Mutating a minibinder against cobaltochelatase subunit CobN

The target is cobaltochelatase subunit CobN from Gammaproteobacteria, possibly a single domain of it.

Target sequence: LHSGRNLFAFEADKVPTRAAYEAGAEAFGQLLESYRAEHQGRAPEKLAFSLWSSETMRHLGIVESQALHALGLRPRWDAGGRLLALDIVPAAELGRPRVDVVLQVTSVYRDQFDGFMRLLAEAIERL

Starting binder: RRRFRSFRAFVRALFAFVQRRRRELGDGDEDALFRAVAEFVFEEMDERRRRGLRVRSVVFLVLDDDDDDDDRTFFVIAAMADDDEEQ

The predicted pose of the binder on its target:
């Protein structure tokens, strides 16, 4: 089967997974603590992340989830774990200002994870 | 302080900035290049906010590293409301 679609049966439409989203919260919290220690207690206003297809295939969306936490977005999954949408965490629940995010991607990442990128773009329009 | 009249003008300036910084940094320092590019984008986001435009952005940057002139594709996903009829 040439298509390569099922070469490793990777399911890009399930990224980030629920576990990655939860791990991303912990990772983002550590990032904030480190930033505050270096910046006199101030929170970052802007963060930049690099996204690599090979890395995301391994961690299943932990870096993406850090960006989602920075922006105050929460995945909504269907019963099979496919990502349906990115919902806005209300400001009162979030409890902090949202952080601007720049995401560097490659053309390979864009081709493989275009579904996630579209859902993020749609959520940003609502922010 | 820079002001771009349209999103297209911003994208052209971003391409030129990337080419210049890559020459200045040399090969192999992609992290420094990315930081410089992110700063350039963040400055535009701040400028748009100062102009009263809505910006709550994430920006996707697609930077394919190729030594040909047609090698870079910028894919910017941002809520940089390019309002105006100018876009």
């Amino acid at each position: 089967l040439h298509s390569g679609r099922n070469l490793f049966a990777f399911e890009a439409d399930k990224v980030p997974t629920r576990a990655a989203y939860e791990a991303g919260a912990e990772a983002f919290g550590q990032l904030l603590e480190s930033y505050r220690a270096e910046h006199q207690g101030r929170a970052p206003e802007k963060l930049a992340f690099s996204l690599w297809s090979s890395e995301t295939m391994r961690h299943l969306g932990i870096v993406e989830s850090q960006a989602l936490h920075a922006l105050g977005l929460r995945p909504r999954w269907d019963a099979g774990g496919r990502l349906l949408a990115l919902d806005i965490v209300p400001a009162a629940e979030l409890g902090r200002p949202r952080v601007d995010v720049v995401l560097q991607v490659t053309s390979v990442y864009r081709d493989q994870f275009d579904g996630f990128m579209r859902l993020l773009a749609e959520a940003i329009e609502r922010l | 302080r820079r002001r771009f009249r349209s999103f297209r003008a911003f994208v052209r300036a971003l391409f030129a900035f990337v080419q210049r910084r890559r020459r200045e940094l040399g090969d192999g320092d992609e992290d420094a290049l990315f930081r410089a590019v992110a700063e350039f984008v963040f400055e535009e986001m701040d400028e748009r906010r100062r102009r009263g435009l809505r910006v709550r952005s994430v920006v996707f940057l697609v930077l394919d590293d190729d030594d040909d002139d047609d090698d870079r594709t910028f894919f910017v996903i941002a809520a940089m409301a390019d309002d105006d009829e100018e876009q």

All structures and outcomes here are computed predictions, and real binding may differ.

What happens with Arg54→Lys/Leu63→Asp in the binder, where Arg54 grazes target Leu127, and Leu63 rests on target Gln104 and pairs backbones with Val105? Predicted binding is essentially unchanged. Neither new residue holds a steady contact, which suggests the old ones are dispensable here.

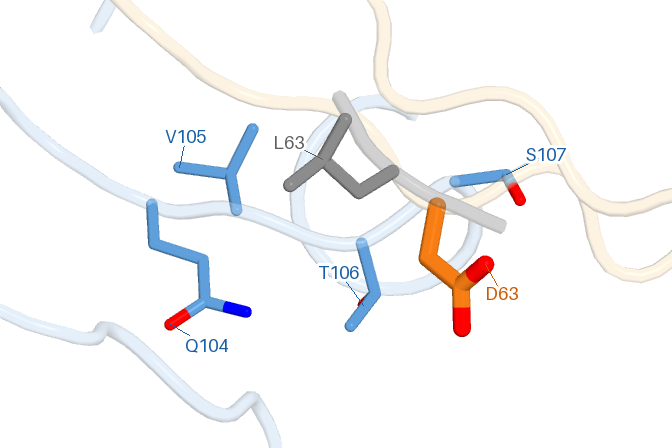
Leu63→Asp near target Gln104 and Val105, with the old side chain gray, the new one orange and target residues blue. Throughout, dashed lines are the polar contacts of just the one model drawn; the text follows the consensus of the predictions, so the two can differ.

How about Arg54→Glu/Ser57→Glu/Val58→Ile/Ala79→Leu? Arg54 brushes target Leu127, Ser57 pairs backbones with target Val101, Val58 lies against target Val101, Leu103 and Ile124, and Ala79 also meets Ile124. The set is predicted to diminish binding. No reliable pose emerges; added charge or crowding around Ile124 could be responsible.

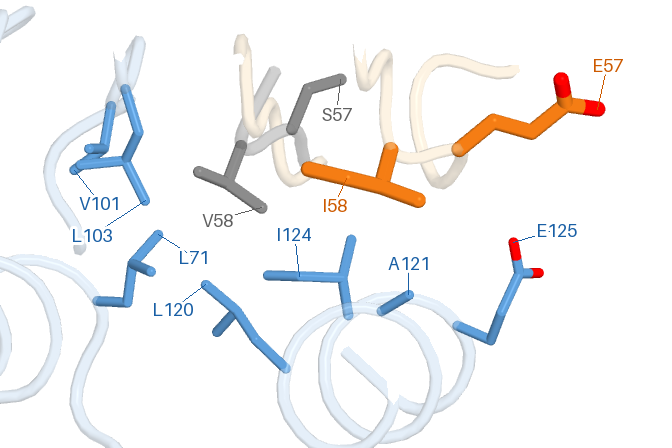
Val58→Ile/Ser57→Glu, overlaid on the earlier pose, near target Val101, Leu103 and Ile124.

What follows from Val59→Ala/Ile77→Gly? Val59 makes backbone hydrogen bonds to target Val101 and Leu103, while Ile77 skims target Met117 and Ala121. This pair is predicted to boost binding greatly and becomes the baseline. Both new residues touch the target only lightly, but the binder's Phe34 gains contact with target Ser50 and a hydrogen bond to Gln104, which binder Val37 now also reaches. Less bulk may let the binder's second helix settle closer.

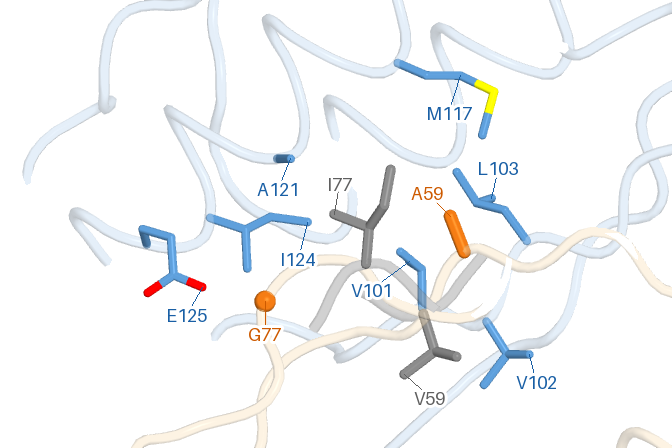
Val59→Ala/Ile77→Gly beside target Leu103, Ile124 and Glu125.

Where does Val55→Tyr/Val58→Ser/Val62→Gln/Arg72→Lys lead? Val58 now pairs backbones with target Val101 and Leu103, Val55 and Val62 graze target Asp100 and Val105 respectively, and Arg72 has no stable partner. A steep drop in binding is predicted, with no dependable pose. Serine favors strands less than valine and may loosen the pairing, though any of the four could contribute.

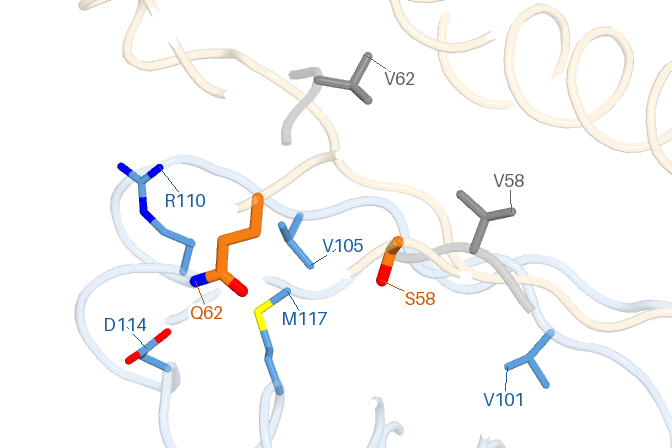
Val62→Gln/Val58→Ser, overlaid on the earlier pose, near target Val101, Val105 and Arg110.

What of Phe42→Trp/Val55→His/Ala59→Met/Val76→Ile? Phe42 covers target Lys46, Leu47, Ala48 and Val102; the others touch target Asp100, Leu103 and Ala121 in turn, the first two faintly. Together they are predicted to diminish binding sharply. The placement becomes uncertain, perhaps because four larger side chains overfill a close fit.

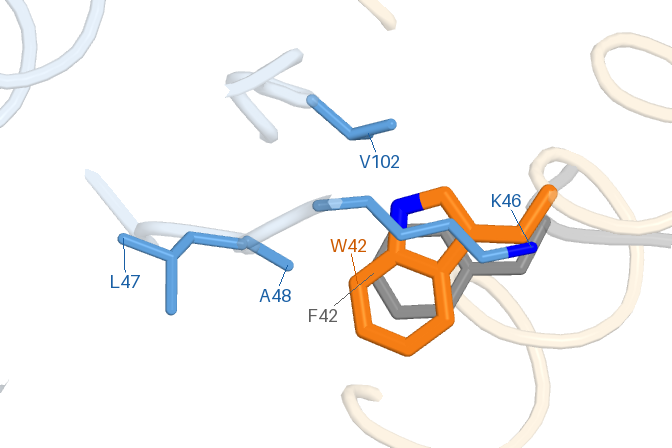
Phe42→Trp beside target Lys46, Leu47, Ala48 and Val102.

How does Phe60→Met/Val62→Thr fare, given that Phe60 leans on target Leu103 and Val62 brushes target Val105? Predicted binding falls a long way. Met60 reaches target Leu103, Met117 and Leu120, and Thr62 meets target Ser107, but the binder shifts and its helix loses contacts with target Gln104 and Lys46. Local gains apparently fail to offset that movement.

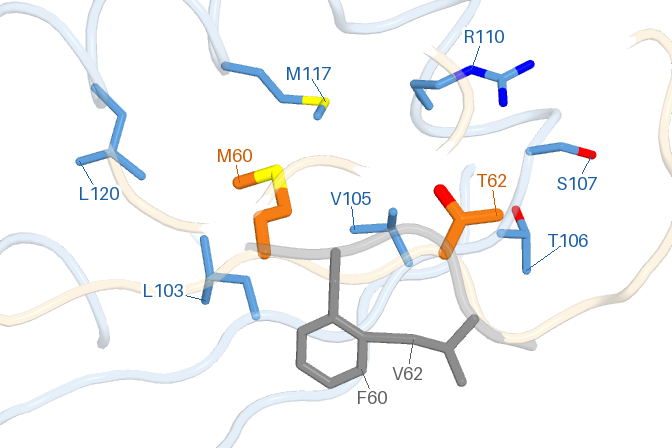
Phe60→Met/Val62→Thr near target Leu103, Ser107, Met117 and Leu120.

What comes of Glu30→Lys/Phe42→Leu/Arg54→Asp/Leu61→Arg? Glu30 rests on target Trp52, Phe42 covers the patch around target Val102, Arg54 hydrogen-bonds to the backbone of target Leu127, and Leu61 skims target Val105. These mutations are predicted to diminish binding severely, leaving no trustworthy pose. Losing an aromatic ring or putting charge into the binder's hydrophobic strand might each explain it.

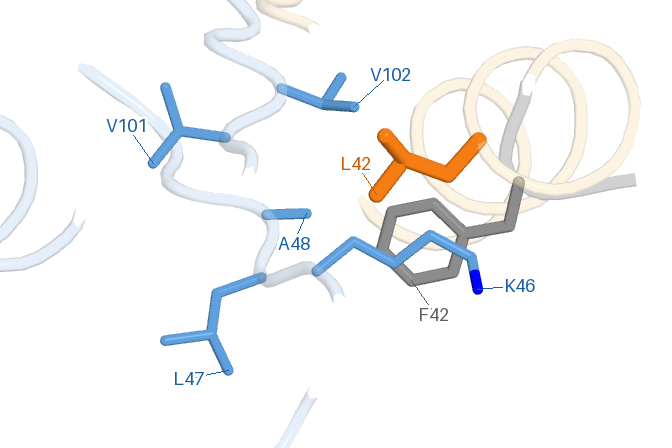
Phe42→Leu, overlaid on the earlier pose, near target Lys46, Leu47 and Val102.

And Arg54→Gln/Ser57→Gly? Arg54 bonds to the backbone of target Leu127; Ser57 bonds to that of target Val101 and nestles against Val101 and Ile124. Weaker binding is predicted. Gln54 merely grazes Leu127, Gly57 keeps only a backbone bond, and the binder's helix gives up its newer contacts with target Ser50 and Gln104. Glycine may leave the entry to the strand too flexible.

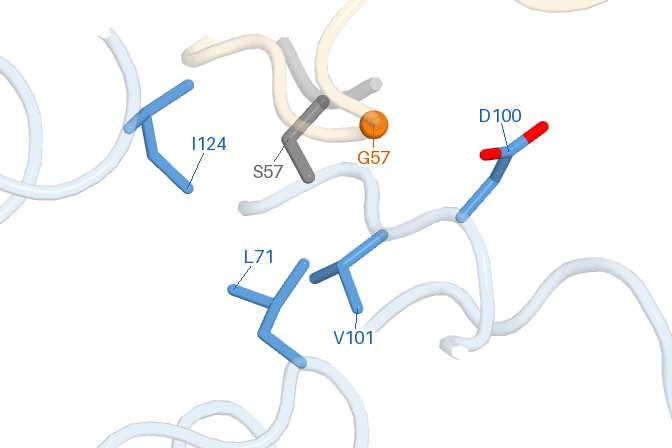
Ser57→Gly near target Asp100, Val101 and Ile124.

What would Phe60→His/Gly77→Arg do, with Phe60 on target Leu103 and Gly77 just reaching target Ile124 and Glu125? It is predicted to diminish binding. His60 pairs backbones with target Leu103 and Val105 and touches Gln104, while Arg77 finds no lasting partner and binder Val37 leaves Gln104. Polar histidine may be a poor substitute for phenylalanine's greasy ring.

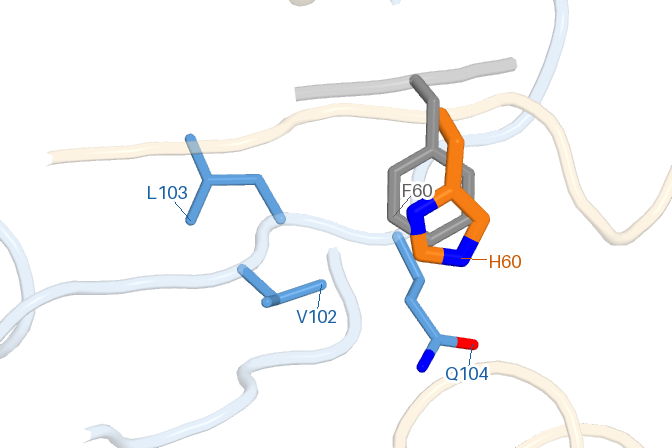
Phe60→His beside target Val102, Leu103 and Gln104.

What is the effect of Arg54→Lys/Arg56→Trp? Arg54 has its bond to target Leu127, and Arg56 lightly touches target Asp100, Ile124 and Leu127. Predicted binding stays about level. Lys54 grazes target Glu125 and Trp56 grazes Ile124. The binder shifts, trading helix contacts at target Ser50 and Gln104 for others at Val102 and Asp100, which may roughly cancel.

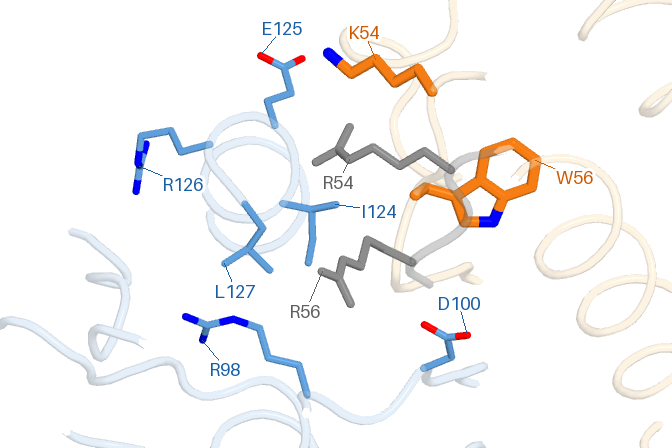
Arg56→Trp/Arg54→Lys near target Ile124, Glu125 and Leu127.

How does the interface respond to Ser57→Asn/Val62→Asn, when Ser57 sits against target Val101 and Ile124 and Val62 scarcely reaches target Val105? The pair is predicted to boost binding and is carried forward. Asn57 hydrogen-bonds to target Asp100 and pairs backbones with Val101; Asn62 rests on target Thr106 and bonds to Ser107. The amides plausibly fasten both ends of the binder's strand to polar partners, although their separate shares are unknown.

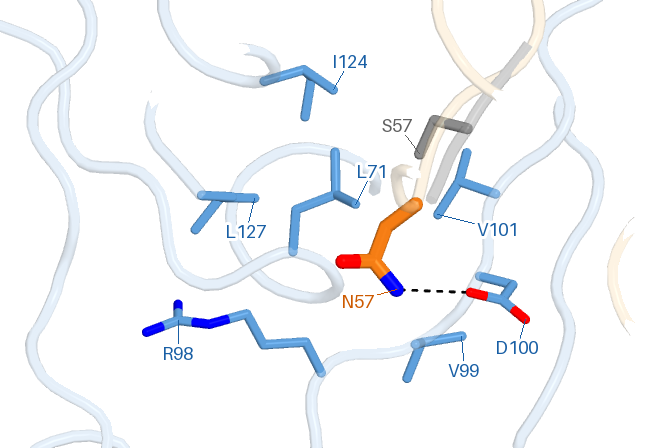
Ser57→Asn near target Asp100 and Val101.

What about Glu43→Asp/Asp64→Glu/Arg72→Ala/Thr73→Asp? Only Asp64 steadily engages the target, touching Thr106 and hydrogen-bonding to both side chain and backbone of Ser107. Stronger binding is predicted, making this the baseline. Glu64 keeps those contacts, Asp73 brushes target Arg110, and binder Asn57 gains target Leu71, while Asp43 and Ala72 stay clear. A more negative loop may suit Arg110, but the contacts explain little.

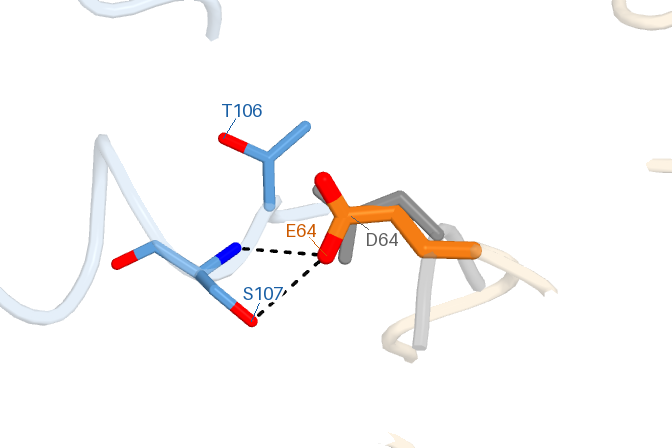
Asp64→Glu beside target Thr106 and Ser107.

What does Arg54→Phe/Ala59→Pro bring? In this baseline, Arg54 bonds to the backbones of target Glu125 and Leu127, and Ala59 to those of target Val101 and Leu103. The round is predicted to diminish binding drastically, and no convincing pose remains. Proline has no backbone NH to donate, so it probably disrupts strand pairing; phenylalanine also cannot replace arginine's hydrogen bonds.

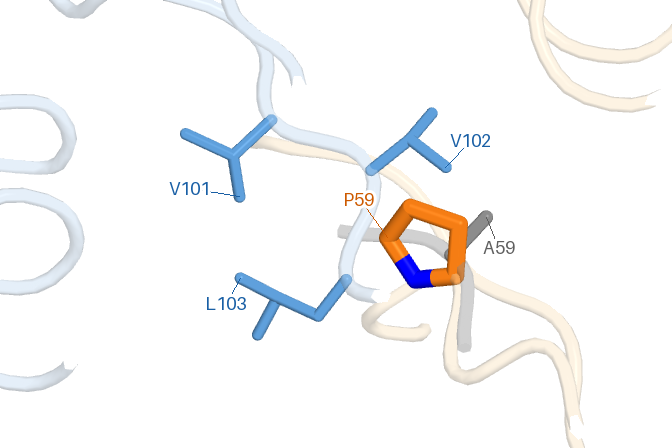
Ala59→Pro opposite target Val101, Val102 and Leu103.

How does Asp46→Glu/Arg49→Ile/Arg54→Lys/Phe74→Gln turn out? The binder's Asp46 and Arg49 form salt bridges with target Lys46 and Asp100 respectively, Arg54 holds target Glu125 and Leu127, and Phe74 has no steady contact. Predicted binding drops heavily, with the pose unresolved. Lys54 was tolerated earlier, so disturbed salt bridges are a likelier cause.

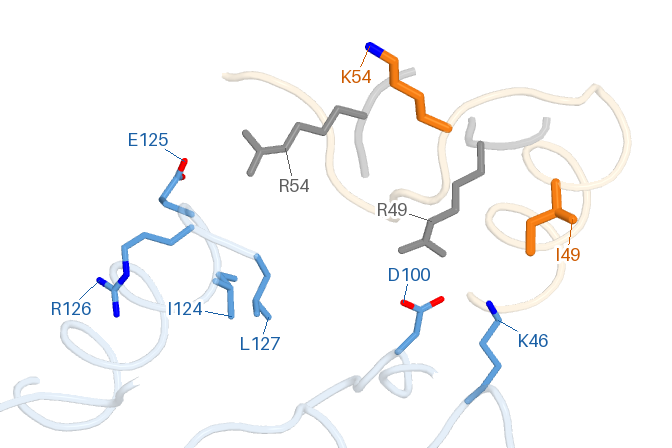
Arg54→Lys/Arg49→Ile, overlaid on the earlier pose, near target Lys46, Asp100 and Leu127.

What happens with Asp65→Ala/Met80→Asp, at two positions lacking steady target contact? The prediction shows little change in binding. Both stay unengaged. Elsewhere, binder Asp73 gains a salt bridge to target Arg110, while Glu64 loses one bond to target Ser107 and Asn57 leaves target Leu71, perhaps an even trade.

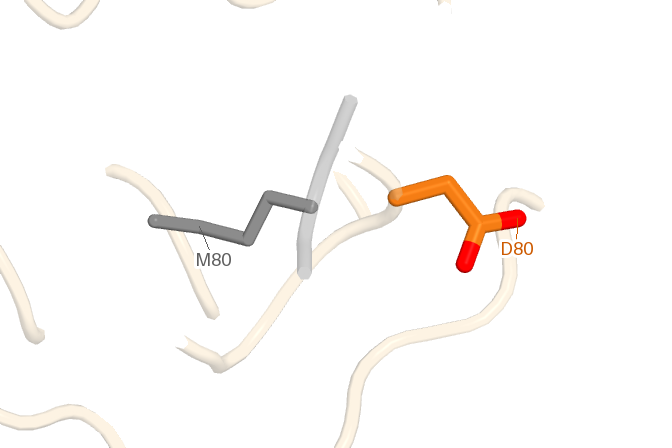
Met80→Asp, with the old binder overlaid on the new pose and no target residue close enough to draw.

And what of Val41→Lys/Asp46→Glu/Arg49→Glu/Ala59→Ser? Val41 lies on target Val102, Asp46 and Arg49 make their salt bridges, and Ala59 pairs with the target's strand. The combination is predicted to diminish binding greatly, with no credible pose. Lys41 would bring charge to a hydrophobic contact, and Glu49 would probably repel target Asp100.

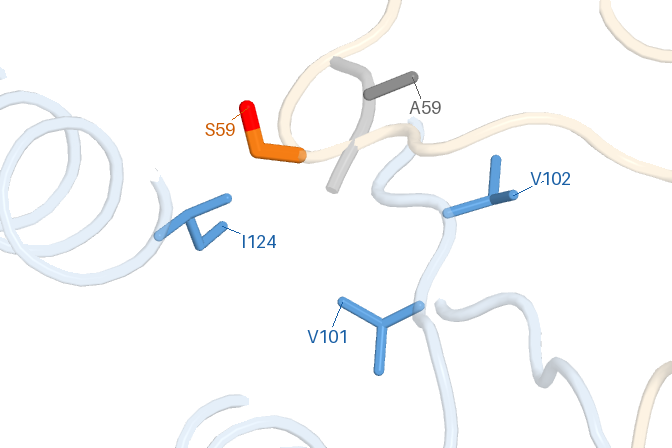
Ala59→Ser near target Val101, Val102 and Ile124.

The best design combines Val59→Ala/Ile77→Gly, Ser57→Asn/Val62→Asn and Glu43→Asp/Asp64→Glu/Arg72→Ala/Thr73→Asp. It is predicted to bind far better than the starting binder, through a confidently modelled interface.

Final binder: RRRFRSFRAFVRALFAFVQRRRRELGDGDEDALFRAVAEFVFDEMDERRRRGLRVRNVAFLNLEDDDDDDDADFFVGAAMADDDEEQ

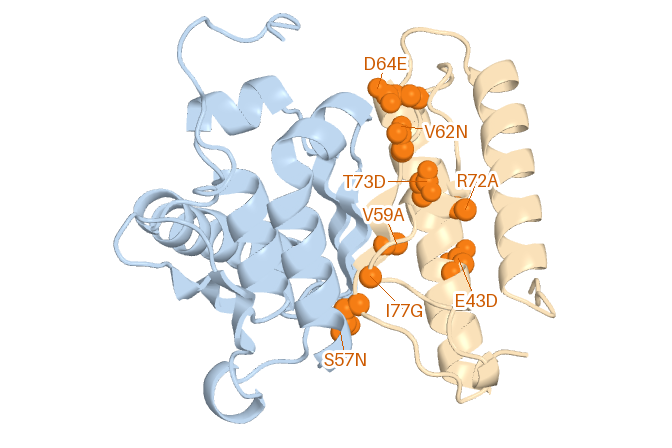
The final complex, with the target pale blue, the binder pale orange and mutated side chains as orange spheres.

So what does this target want? The predictions favor a binder strand that pairs with target Val101, Leu103 and Val105 through a small Ala59 and a hydrophobic Leu61. Between and beside these, Val58 and Phe60 cover the greasy surface of target Leu103, Met117, Leu120 and Ile124. The binder's helix supplies aromatic Phe34 and Phe42, with Ala38 and Val41, around target Val102.

At the edges, the predictions favor polar partners: binder Asp46 for target Lys46, Arg49 and Asn57 for target Asp100, and Asn62 and an acidic residue 64 for target Ser107. Binder positions 54 and 56 accept some variation, and 77 does well as glycine. Since mutations always came in groups, the cautions are inferences: avoid proline or charge in the strand, replacing Phe42 or Phe60, added bulk at 59, and losing the positive charge at 49.